# Fitting an antibody to a Chloroflexota aspartic protease

The antibody discussed here covers a patchwork of loops, strands and helix edges on a clan AA aspartic protease from Chloroflexota. Its heavy chain meets a largely acidic surface, while its light chain lies over a more hydrophobic one. All structures and binding outcomes come from a prediction model rather than from experiments.

The target: MGRTEVNATIIGPEVERDFTFLVDTGAVFVGLPAEAIEDLGLVPIPDGSRRFVTANGVVERDTYSAYGRLEEQGFLATVITSPIPLIGYELLENMRFRVNPVTQSLERVGDEEMWPPYQL

The starting antibody: VH: QVHLVQSGAEVKKPGASVKVSCKASGYTSTRFQIHWVRQAPGQRLEWMGWISMRRDFSRYSQKFQDRVTITRDTSASTAYMELSSLRSEDTAVYYCALDNYGNWIPGFSIWGQGTMVTVSS VL: DIVMTQSPDSLAVSLGERATINCKSSQNLLTADGTYSLLAWYQQKPGQPPKLLFYWASTRFSGVPDRFSGSGSGTDFTLTISSLQAEDVAVYYCHQTNPASNTFGGGTKVEIK

Predicted starting complex, target first:
């Protein structure tokens, strides 16, 4: 079982911070520890609590908004608390990135890879 | 309630520097950014950079990064923009604007009154 | 840098008629989760700072009259004044709001025909 890590900068209203994110398979969200959220100066999105399905049922979490930069590409992401920095695979795909399962590295998806069969 | 007050108009010679101040009042938190935006007569708005009022952190536009310095005094709730090596094309109105990202208004909802800087020989 | 192109440069419209202002971005402004476009609109009258009208392309800022609307996503955006009033004579600017680089459009001057 491989794990993939990516480096990205998160831009808050007070500071920017670099993080090493573990790529998470199940979300379009960014996860950050509560202390990182406070350090960045993020505040909860007004009326932005969302419900999440977990193994123990549905929970409601505050959400935050932050800008980010990954390999010179800017993004805005919804942030939730997590024990470690996590970045959702769907978010990476929306930014046209894909994880190479052999090398456990991030690859940019080009136009030619969108049309012909996938070639590693 | 919350507003930004800038220092007065300046007249400068080419090669000099100018330092414009922007005081935030009526705001009880330091969790905001002050942006600097200029507008030459008849021209578009140009973003110059921003500074965090709570943290010692700033970001500059690529065009201005070699000539602009943005600083702040958190105890005075005041940001400063200094532009060096002035040229005649730097003649413009310089605005400060409040980016209240933490209150989730991702645009400049509050602007200073503007400071006219005239660069002439 | 992200180039913001407004059209037209100027627009003359009869009172009570529709005014349409277009803004095009050289890059996609849609957030990675597909929820928001990082675009704001401003109104600026002579001798005054800009006033925020819309953020996230279509979200109305407090106090903006209902005759204004913002629309579009990604790269193409529109500000519409459904029934022009005398007080709407101004220059209108779009603004891409990425905090790493901010750029404004060239402006559209709206006048009464």
């Amino acid at each position: 079982m491989g794990r993939t890590e990516v480096n990205a900068t998160i831009i808050g209203p007070e500071v920017e911070r670099d993080f090493t994110f573990l790529v998470d398979t199940g979300a379009v969200f960014v996860g950050l520890p509560a202390e990182a959220i406070e350090d960045l100066g993020l505040v909860p999105i007004p009326d932005g609590s969302r419900r999440f399905v977990t193994a123990n049922g549905v929970v409601e979490r505050d959400t935050y908004s932050a800008y980010g930069r990954l390999e010179e590409q800017g993004f805005l992401a919804t942030v939730i608390t997590s024990p470690i920095p996590l970045i959702g695979y769907e978010l990476l795909e929306n930014m046209r990135f894909r994880v190479n399962p052999v090398t456990q590295s991030l690859e940019r998806v080009g136009d030619e890879e969108m049309w012909p069969p996938y070639q590693l | 309630q919350v507003h930004l007050v800038q220092s007065g108009a300046e007249v400068k010679k080419p090669g000099a520097s100018v330092k414009v101040s922007c005081k935030a009042s009526g705001y009880t938190s330091t969790r905001f950014q002050i942006h600097w935006v200029r507008q030459a007569p008849g021209q578009r708005l140009e973003w110059m950079g921003w500074i965090s009022m709570r943290r010692d952190f700033s970001r500059y536009s690529q065009k201005f990064q070699d000539r602009v310095t943005i600083t702040r005094d958190t105890s005075a709730s005041t940001a400063y923009m200094e532009l060096s090596s002035l040229r005649s094309e730097d003649t413009a109105v310089y605005y400060c604007a409040l980016d209240n990202y933490g209150n989730w208004i991702p645009g400049f909802s509050i602007w200073g009154q503007g400071t006219m800087v005239t660069v002439s020989s | 840098d992200i180039v913001m192109t407004q059209s037209p440069d100027s627009l003359a419209v009869s009172l009570g008629e529709r005014a349409t202002i277009n803004c095009k971005s050289s890059q996609n402004l849609l957030t990675a989760d597909g929820t928001y476009s990082l675009l704001a609109w401003y109104q600026q009258k002579p001798g005054q700072p800009p006033k925020l009208l819309f953020y996230w392309a279509s979200t109305r800022f407090s106090g903006v009259p209902d005759r204004f609307s913002g629309s579009g996503s990604g790269t193409d955006f529109t500000l519409t004044i459904s029934s022009l009033q005398a007080e709407d004579v101004a220059v209108y600017y779009c603004h891409q709001t990425n905090p790493a680089s901010n750029t404004f459009g060239g402006g559209t001057k709206v006048e009464i025909k």

Numbering runs sequentially along each chain. Each mutant is built from, and compared with, the best design so far, called the reference.

## The acidic edge

What happens with heavy R59I/Y101F and light T97P? Arg59 forms a salt bridge with target Glu16, Tyr101 rests against target Pro13, and Thr97 has no steady partner. The modelled interaction gets weaker, and the antibody cannot be placed reliably. Losing a charge and a hydroxyl could matter, as could stiffening a loop with proline.

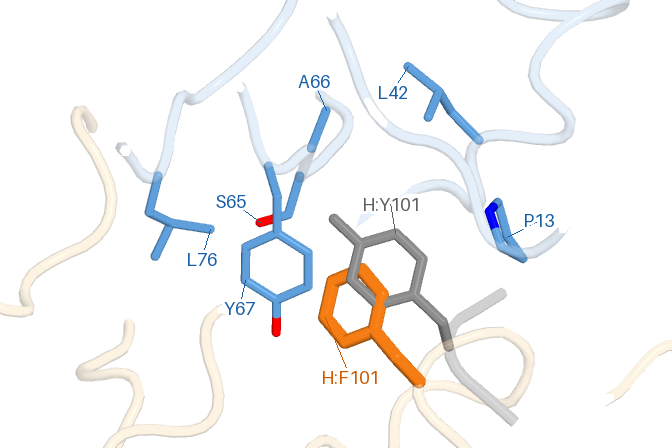
Heavy Y101F near target Pro13 and Tyr67, with the old side chain gray, the new one orange and target residues blue. Each close-up shows one of several predicted models, with close polar atoms joined by dashes; the text follows the consensus of the predictions, so the two can differ.

How about heavy R55V with light Y36F? Arg55 pairs with target Glu14 and Asp39 and hydrogen-bonds to the Asp39 backbone, while Tyr36 makes no lasting contact. This mutant is far less likely to bind, by the model. No dependable pose emerges, plausibly because valine has neither the reach nor the charge for those acids.

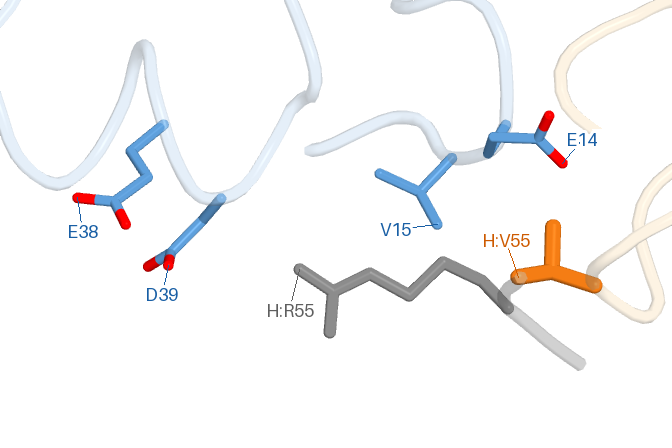
Heavy R55V beside target Glu14, Val15, Glu38 and Asp39.

## The loops around Pro13 and Ile45

What follows from heavy F32Y/W104H and light T31S? Phe32 has no regular partner, Trp104 lies against target Ile45, Pro46 and Ser65, and Thr31 against target Leu76. The modelled interaction gets stronger, making this the reference.

The pose shifts, giving up heavy Arg31's salt bridge to target Glu38. Tyr32 grazes Pro13, Ser31 stays on Leu76, and His104 keeps Ile45 and Pro46 while hydrogen-bonding to the backbone of target Val43 and Pro44. A smaller, polar ring may suit that exposed backbone, though the swaps share the credit.

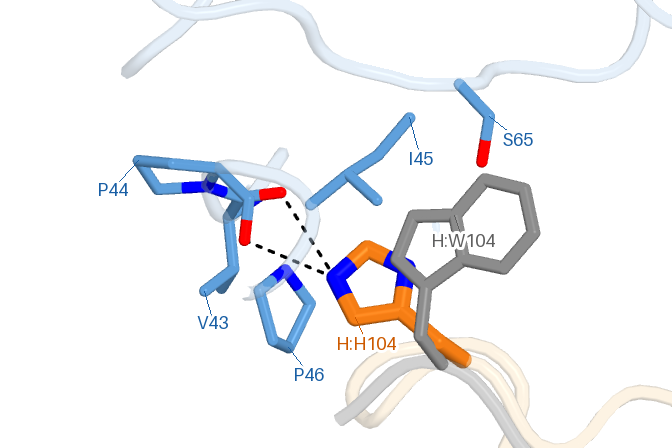
Heavy W104H alongside target Val43, Pro44, Ile45 and Pro46.

Where does heavy F57Y with light P99L lead? Phe57 covers target Val15 and Glu16, and Pro99 touches target Ile11 and Tyr67. The pair is predicted to be harmful. Tyr57 adds a hydrogen bond to Glu16, but Leu99 trades Tyr67 for target Gly74, and heavy Tyr101 loses its bond to the Tyr67 backbone. The proline may help hold this region in shape.

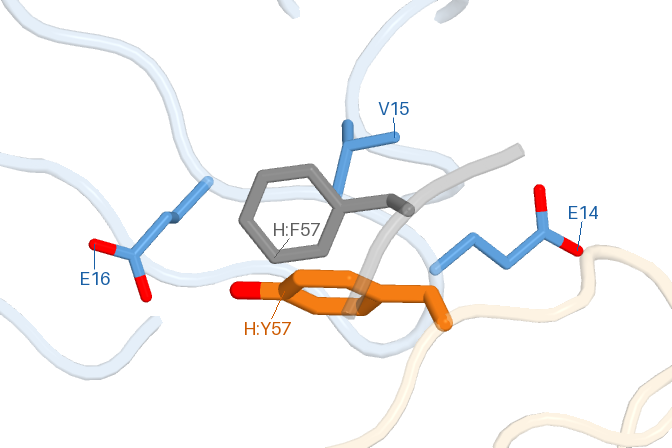
Heavy F57Y next to target Glu14, Val15 and Glu16.

And heavy R55Y/Y101T? Arg55 still pairs with Glu14 and Asp39, while Tyr101 now lies among target Gly12, Pro13, Ala66 and Tyr67, bonding to the backbone of Ile11, Ser65 and Tyr67. Binding becomes much less likely, by the model, which finds no trustworthy placement. The likely costs are the missing charge at 55 and the missing ring at 101.

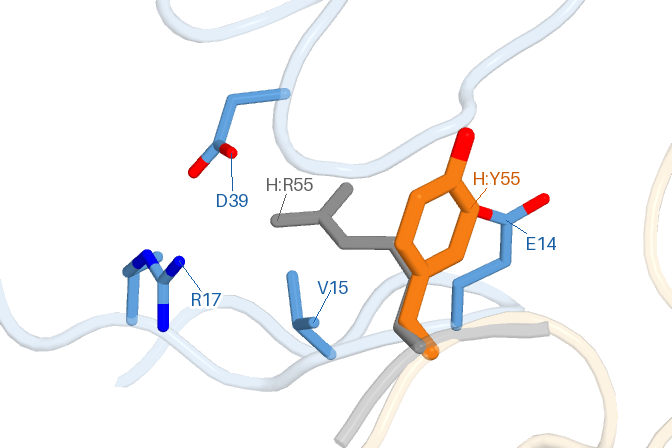
Heavy R55Y laid onto the earlier design's pose, near target Glu14, Val15, Arg17 and Asp39.

What does heavy W50K/S52Y do? Trp50 spans target Glu14 through Glu16, and Ser52 sits against Glu14. The modelled interaction weakens. Lys50 forms a salt bridge with Glu16 and Tyr52 hydrogen-bonds to it, but heavy Gln33 stops leaning on Pro13 and heavy Phe57 leaves Val15. The larger residue at 52 may crowd its neighbors.

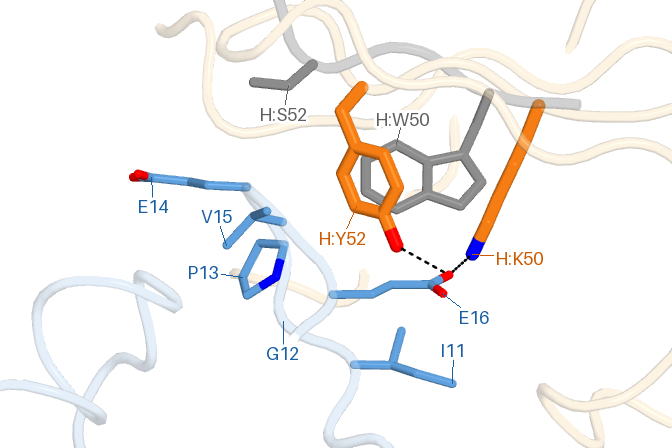
Heavy S52Y and W50K along the target stretch from Ile11 to Glu16.

What about heavy Y101A/G102L with light D33Y? Tyr101 lies between Pro13 and Tyr67, Gly102 brushes Pro13 and target Val43, and Asp33 hydrogen-bonds to target Thr78. The set is predicted to be very harmful, and the antibody's position becomes uncertain. Alanine probably leaves a gap, while leucine and tyrosine may need more room than is available.

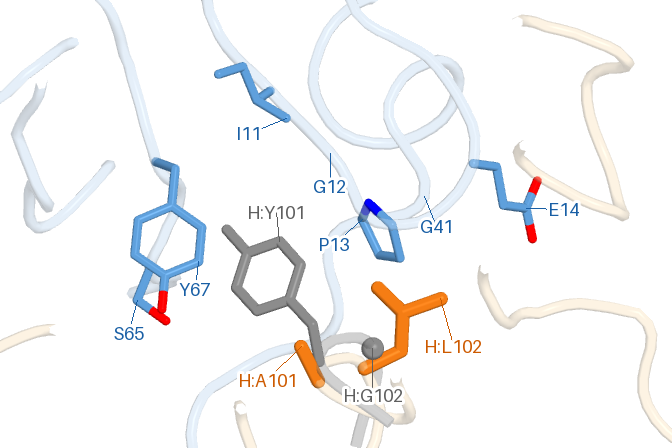
Heavy Y101A and G102L laid onto the earlier design's pose, near target Pro13, Gly41 and Tyr67.

## Around Asp39 and Tyr67

How does heavy R55K with light L38G fare? Arg55 pairs with Glu14 and Asp39 but also sits near the like-charged target Arg17, and Leu38 contacts Tyr67 and Leu76. This mutant is more likely to bind, by the model, and becomes the reference.

Lys55 gives up the Glu14 salt bridge, keeps its bonds to Asp39 and no longer crowds Arg17. Gly38 only skims its old partners. Unlike valine or tyrosine, lysine preserves the charge, perhaps with less repulsion, though either swap could drive the gain.

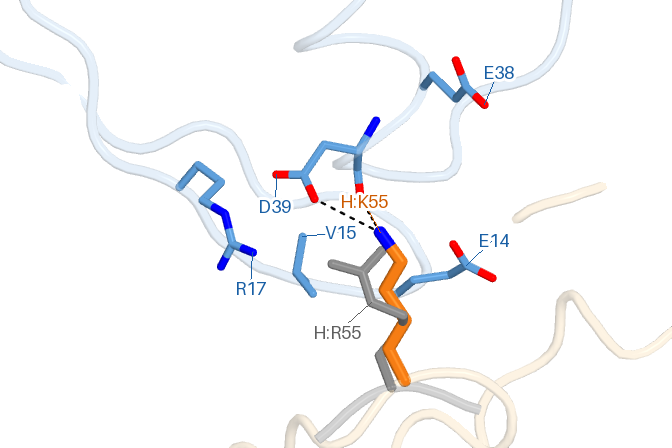
Heavy R55K among target Glu14, Arg17, Glu38 and Asp39.

What comes of heavy F57Y/Y101S and light S31F? Phe57 covers Val15 and Glu16, Tyr101 bonds to the Ile11 and Tyr67 backbone, and Ser31 touches Leu76. The modelled interaction gets much weaker. Tyr57 keeps its partners and Phe31 adds target Ser65 and Ala77, but Ser101 merely grazes Pro13 and Val43. Extra contact elsewhere apparently cannot replace the tyrosine at 101.

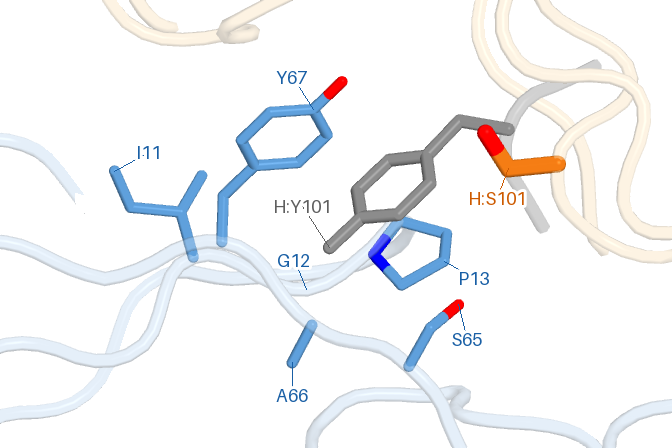
Heavy Y101S near target Ile11, Pro13, Ala66 and Tyr67.

How does the model treat heavy S52G/Y101K? Ser52 touches Glu14, and Tyr101 nestles between the Pro13 loop and the Tyr67 strand. It predicts the pair to be harmful. Gly52 hardly reaches Glu14, while Lys101 contacts Pro13 and Tyr67 without the backbone bonds. A long, flexible chain seems only a partial substitute for the ring.

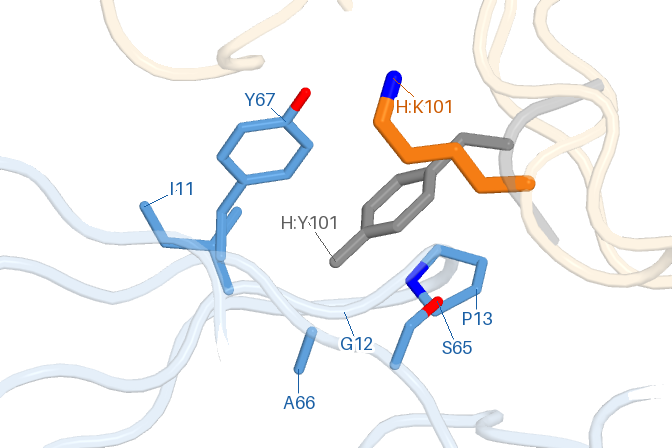
Heavy Y101K near target Gly12, Pro13, Ser65 and Tyr67.

What is the effect of heavy Y101F with light G38N? Tyr101 both contacts and hydrogen-bonds to Ile11 and Tyr67, whereas Gly38 skims Tyr67 and Leu76. By the model, binding is far less likely. Phe101 still meets Gly12, Pro13 and Tyr67 but loses the hydrogen bonds, which points to a role for the hydroxyl. Asn38 may also hurt by pressing a polar group against Tyr67 and Leu76.

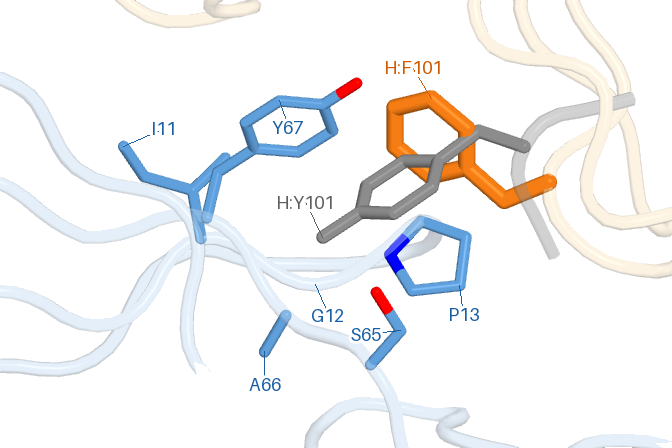
Heavy Y101F near target Ile11, Gly12, Pro13 and Tyr67.

## The strands under the light chain

What changes with heavy N100G and light Y36L? Asn100 has no steady partner, and Tyr36 lightly touches Ile45 and Leu76. The swaps are predicted to be helpful, and this mutant takes over as the reference.

Gly100 makes no lasting contact and Leu36 only brushes Leu76, so their own contacts do not explain the gain. Elsewhere, heavy Gln33 bonds to the Gly12 backbone, heavy Arg31 meets Glu14 and light Ala32 regains Ala77. The loops may simply settle better.

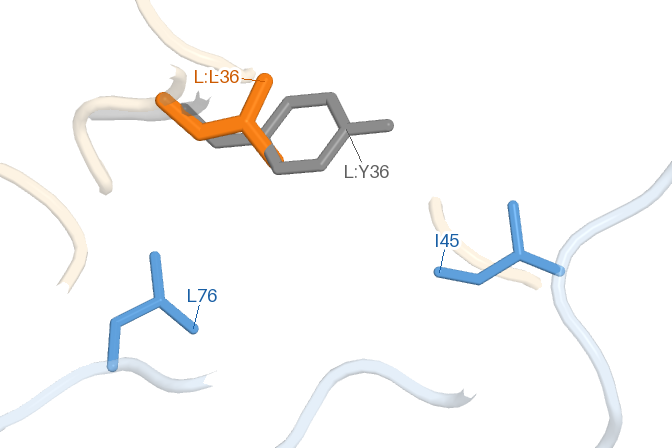
Light Y36L beside target Ile45 and Leu76.

What of heavy F57W with light D33E? Phe57 covers Val15 and Glu16, and Asp33 hydrogen-bonds to Thr78. The modelled interaction is much weaker, with no reliable arrangement of the complex. Both swaps keep the general chemistry but add size, so one or both sites may be short of space.

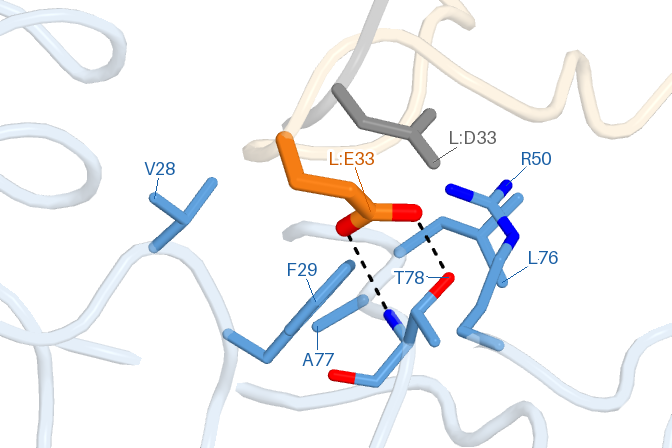
Light D33E near target Val28, Arg50 and Thr78.

Where do heavy D56G and light S31T/N98D leave things? Asp56 has no regular partner, Ser31 touches Leu76, and Asn98 rests on Tyr67. Together they are predicted to be strongly harmful. Gly56 stays out of contact, Thr31 keeps Leu76, and Asp98 adds a salt bridge to target Arg69. However, heavy Gln33 loses its bond to the Pro13 backbone and light Ala32 leaves Ala77. These changes do not clearly explain so large a drop.

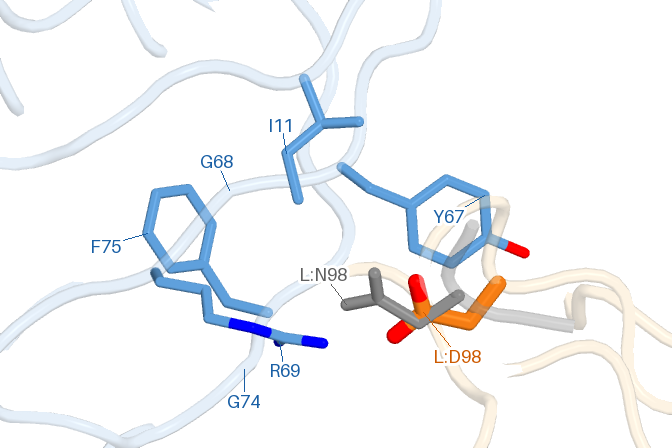
Light N98D near target Tyr67 and Arg69.

What results from heavy W50F and light D33T/A100I? Trp50 lies against Pro13 and Glu14, Asp33 bonds to Thr78, and Ala100 touches Ile11. This mutant is much less likely to bind, by the model. Thr33 keeps the hydrogen bond and Ile100 extends to Arg69, but Phe50 has no steady contact, and heavy Gln33 and Ser52 lose backbone bonds to Gly12 and Glu14. The tryptophan may support that network.

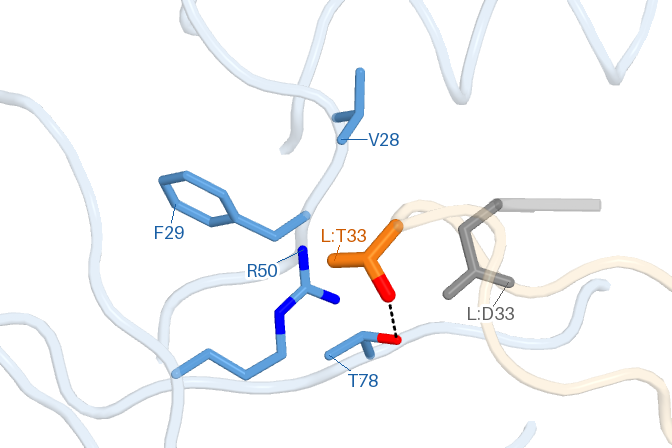
Light D33T near target Val28, Phe29, Arg50 and Thr78.

## What this surface asks of a binder

The best design carries heavy F32Y/R55K/N100G/W104H and light T31S/Y36L/L38G. Its predicted interaction is far stronger than the starting antibody's, although the modelled interface is only moderately certain.

Its sequence: VH: QVHLVQSGAEVKKPGASVKVSCKASGYTSTRYQIHWVRQAPGQRLEWMGWISMRKDFSRYSQKFQDRVTITRDTSASTAYMELSSLRSEDTAVYYCALDGYGNHIPGFSIWGQGTMVTVSS VL: DIVMTQSPDSLAVSLGERATINCKSSQNLLSADGTLSGLAWYQQKPGQPPKLLFYWASTRFSGVPDRFSGSGSGTDFTLTISSLQAEDVAVYYCHQTNPASNTFGGGTKVEIK

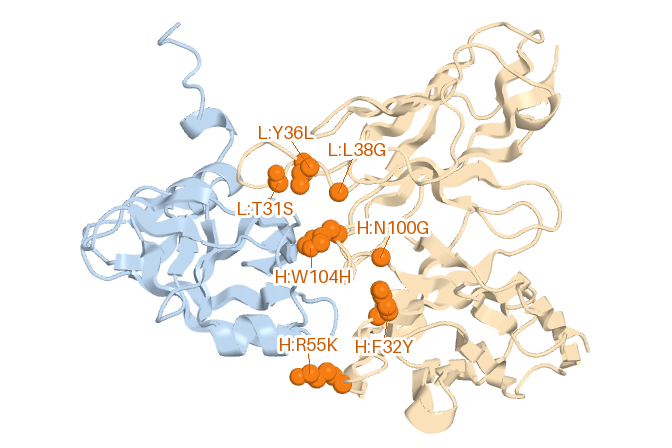
The whole final complex, with the target pale blue, the binder pale orange and side chains that differ from the start as orange spheres.

No swap is tested alone, so the lessons rest on patterns. Above all, the predictions favor tyrosine at heavy 101, with its ring against target Pro13 and Tyr67 and hydrogen bonds to the nearby backbone. Every mutant replacing it falls behind.

They also favor a positive charge at heavy 55 facing target Asp39, with heavy Arg54 and Arg59 pairing with Glu14 and Glu16. Heavy Gln33, Trp50, Ser52 and Phe57 line the target's Gly12 to Glu16 stretch, and histidine at heavy 104 offers hydrogen bonds to the Val43 and Pro44 backbone.

On the light chain, the predictions favor small residues at 31, 32 and 38 around target Leu76, aspartate at 33 facing Thr78, and proline at 99 against Ile11 and Tyr67. Avoid neutral side chains at heavy 55, and be wary of added bulk at heavy 52 and 57 or light 31 and 33. A new salt bridge or hydrogen bond is a poor trade in these models when established contacts are lost along the way.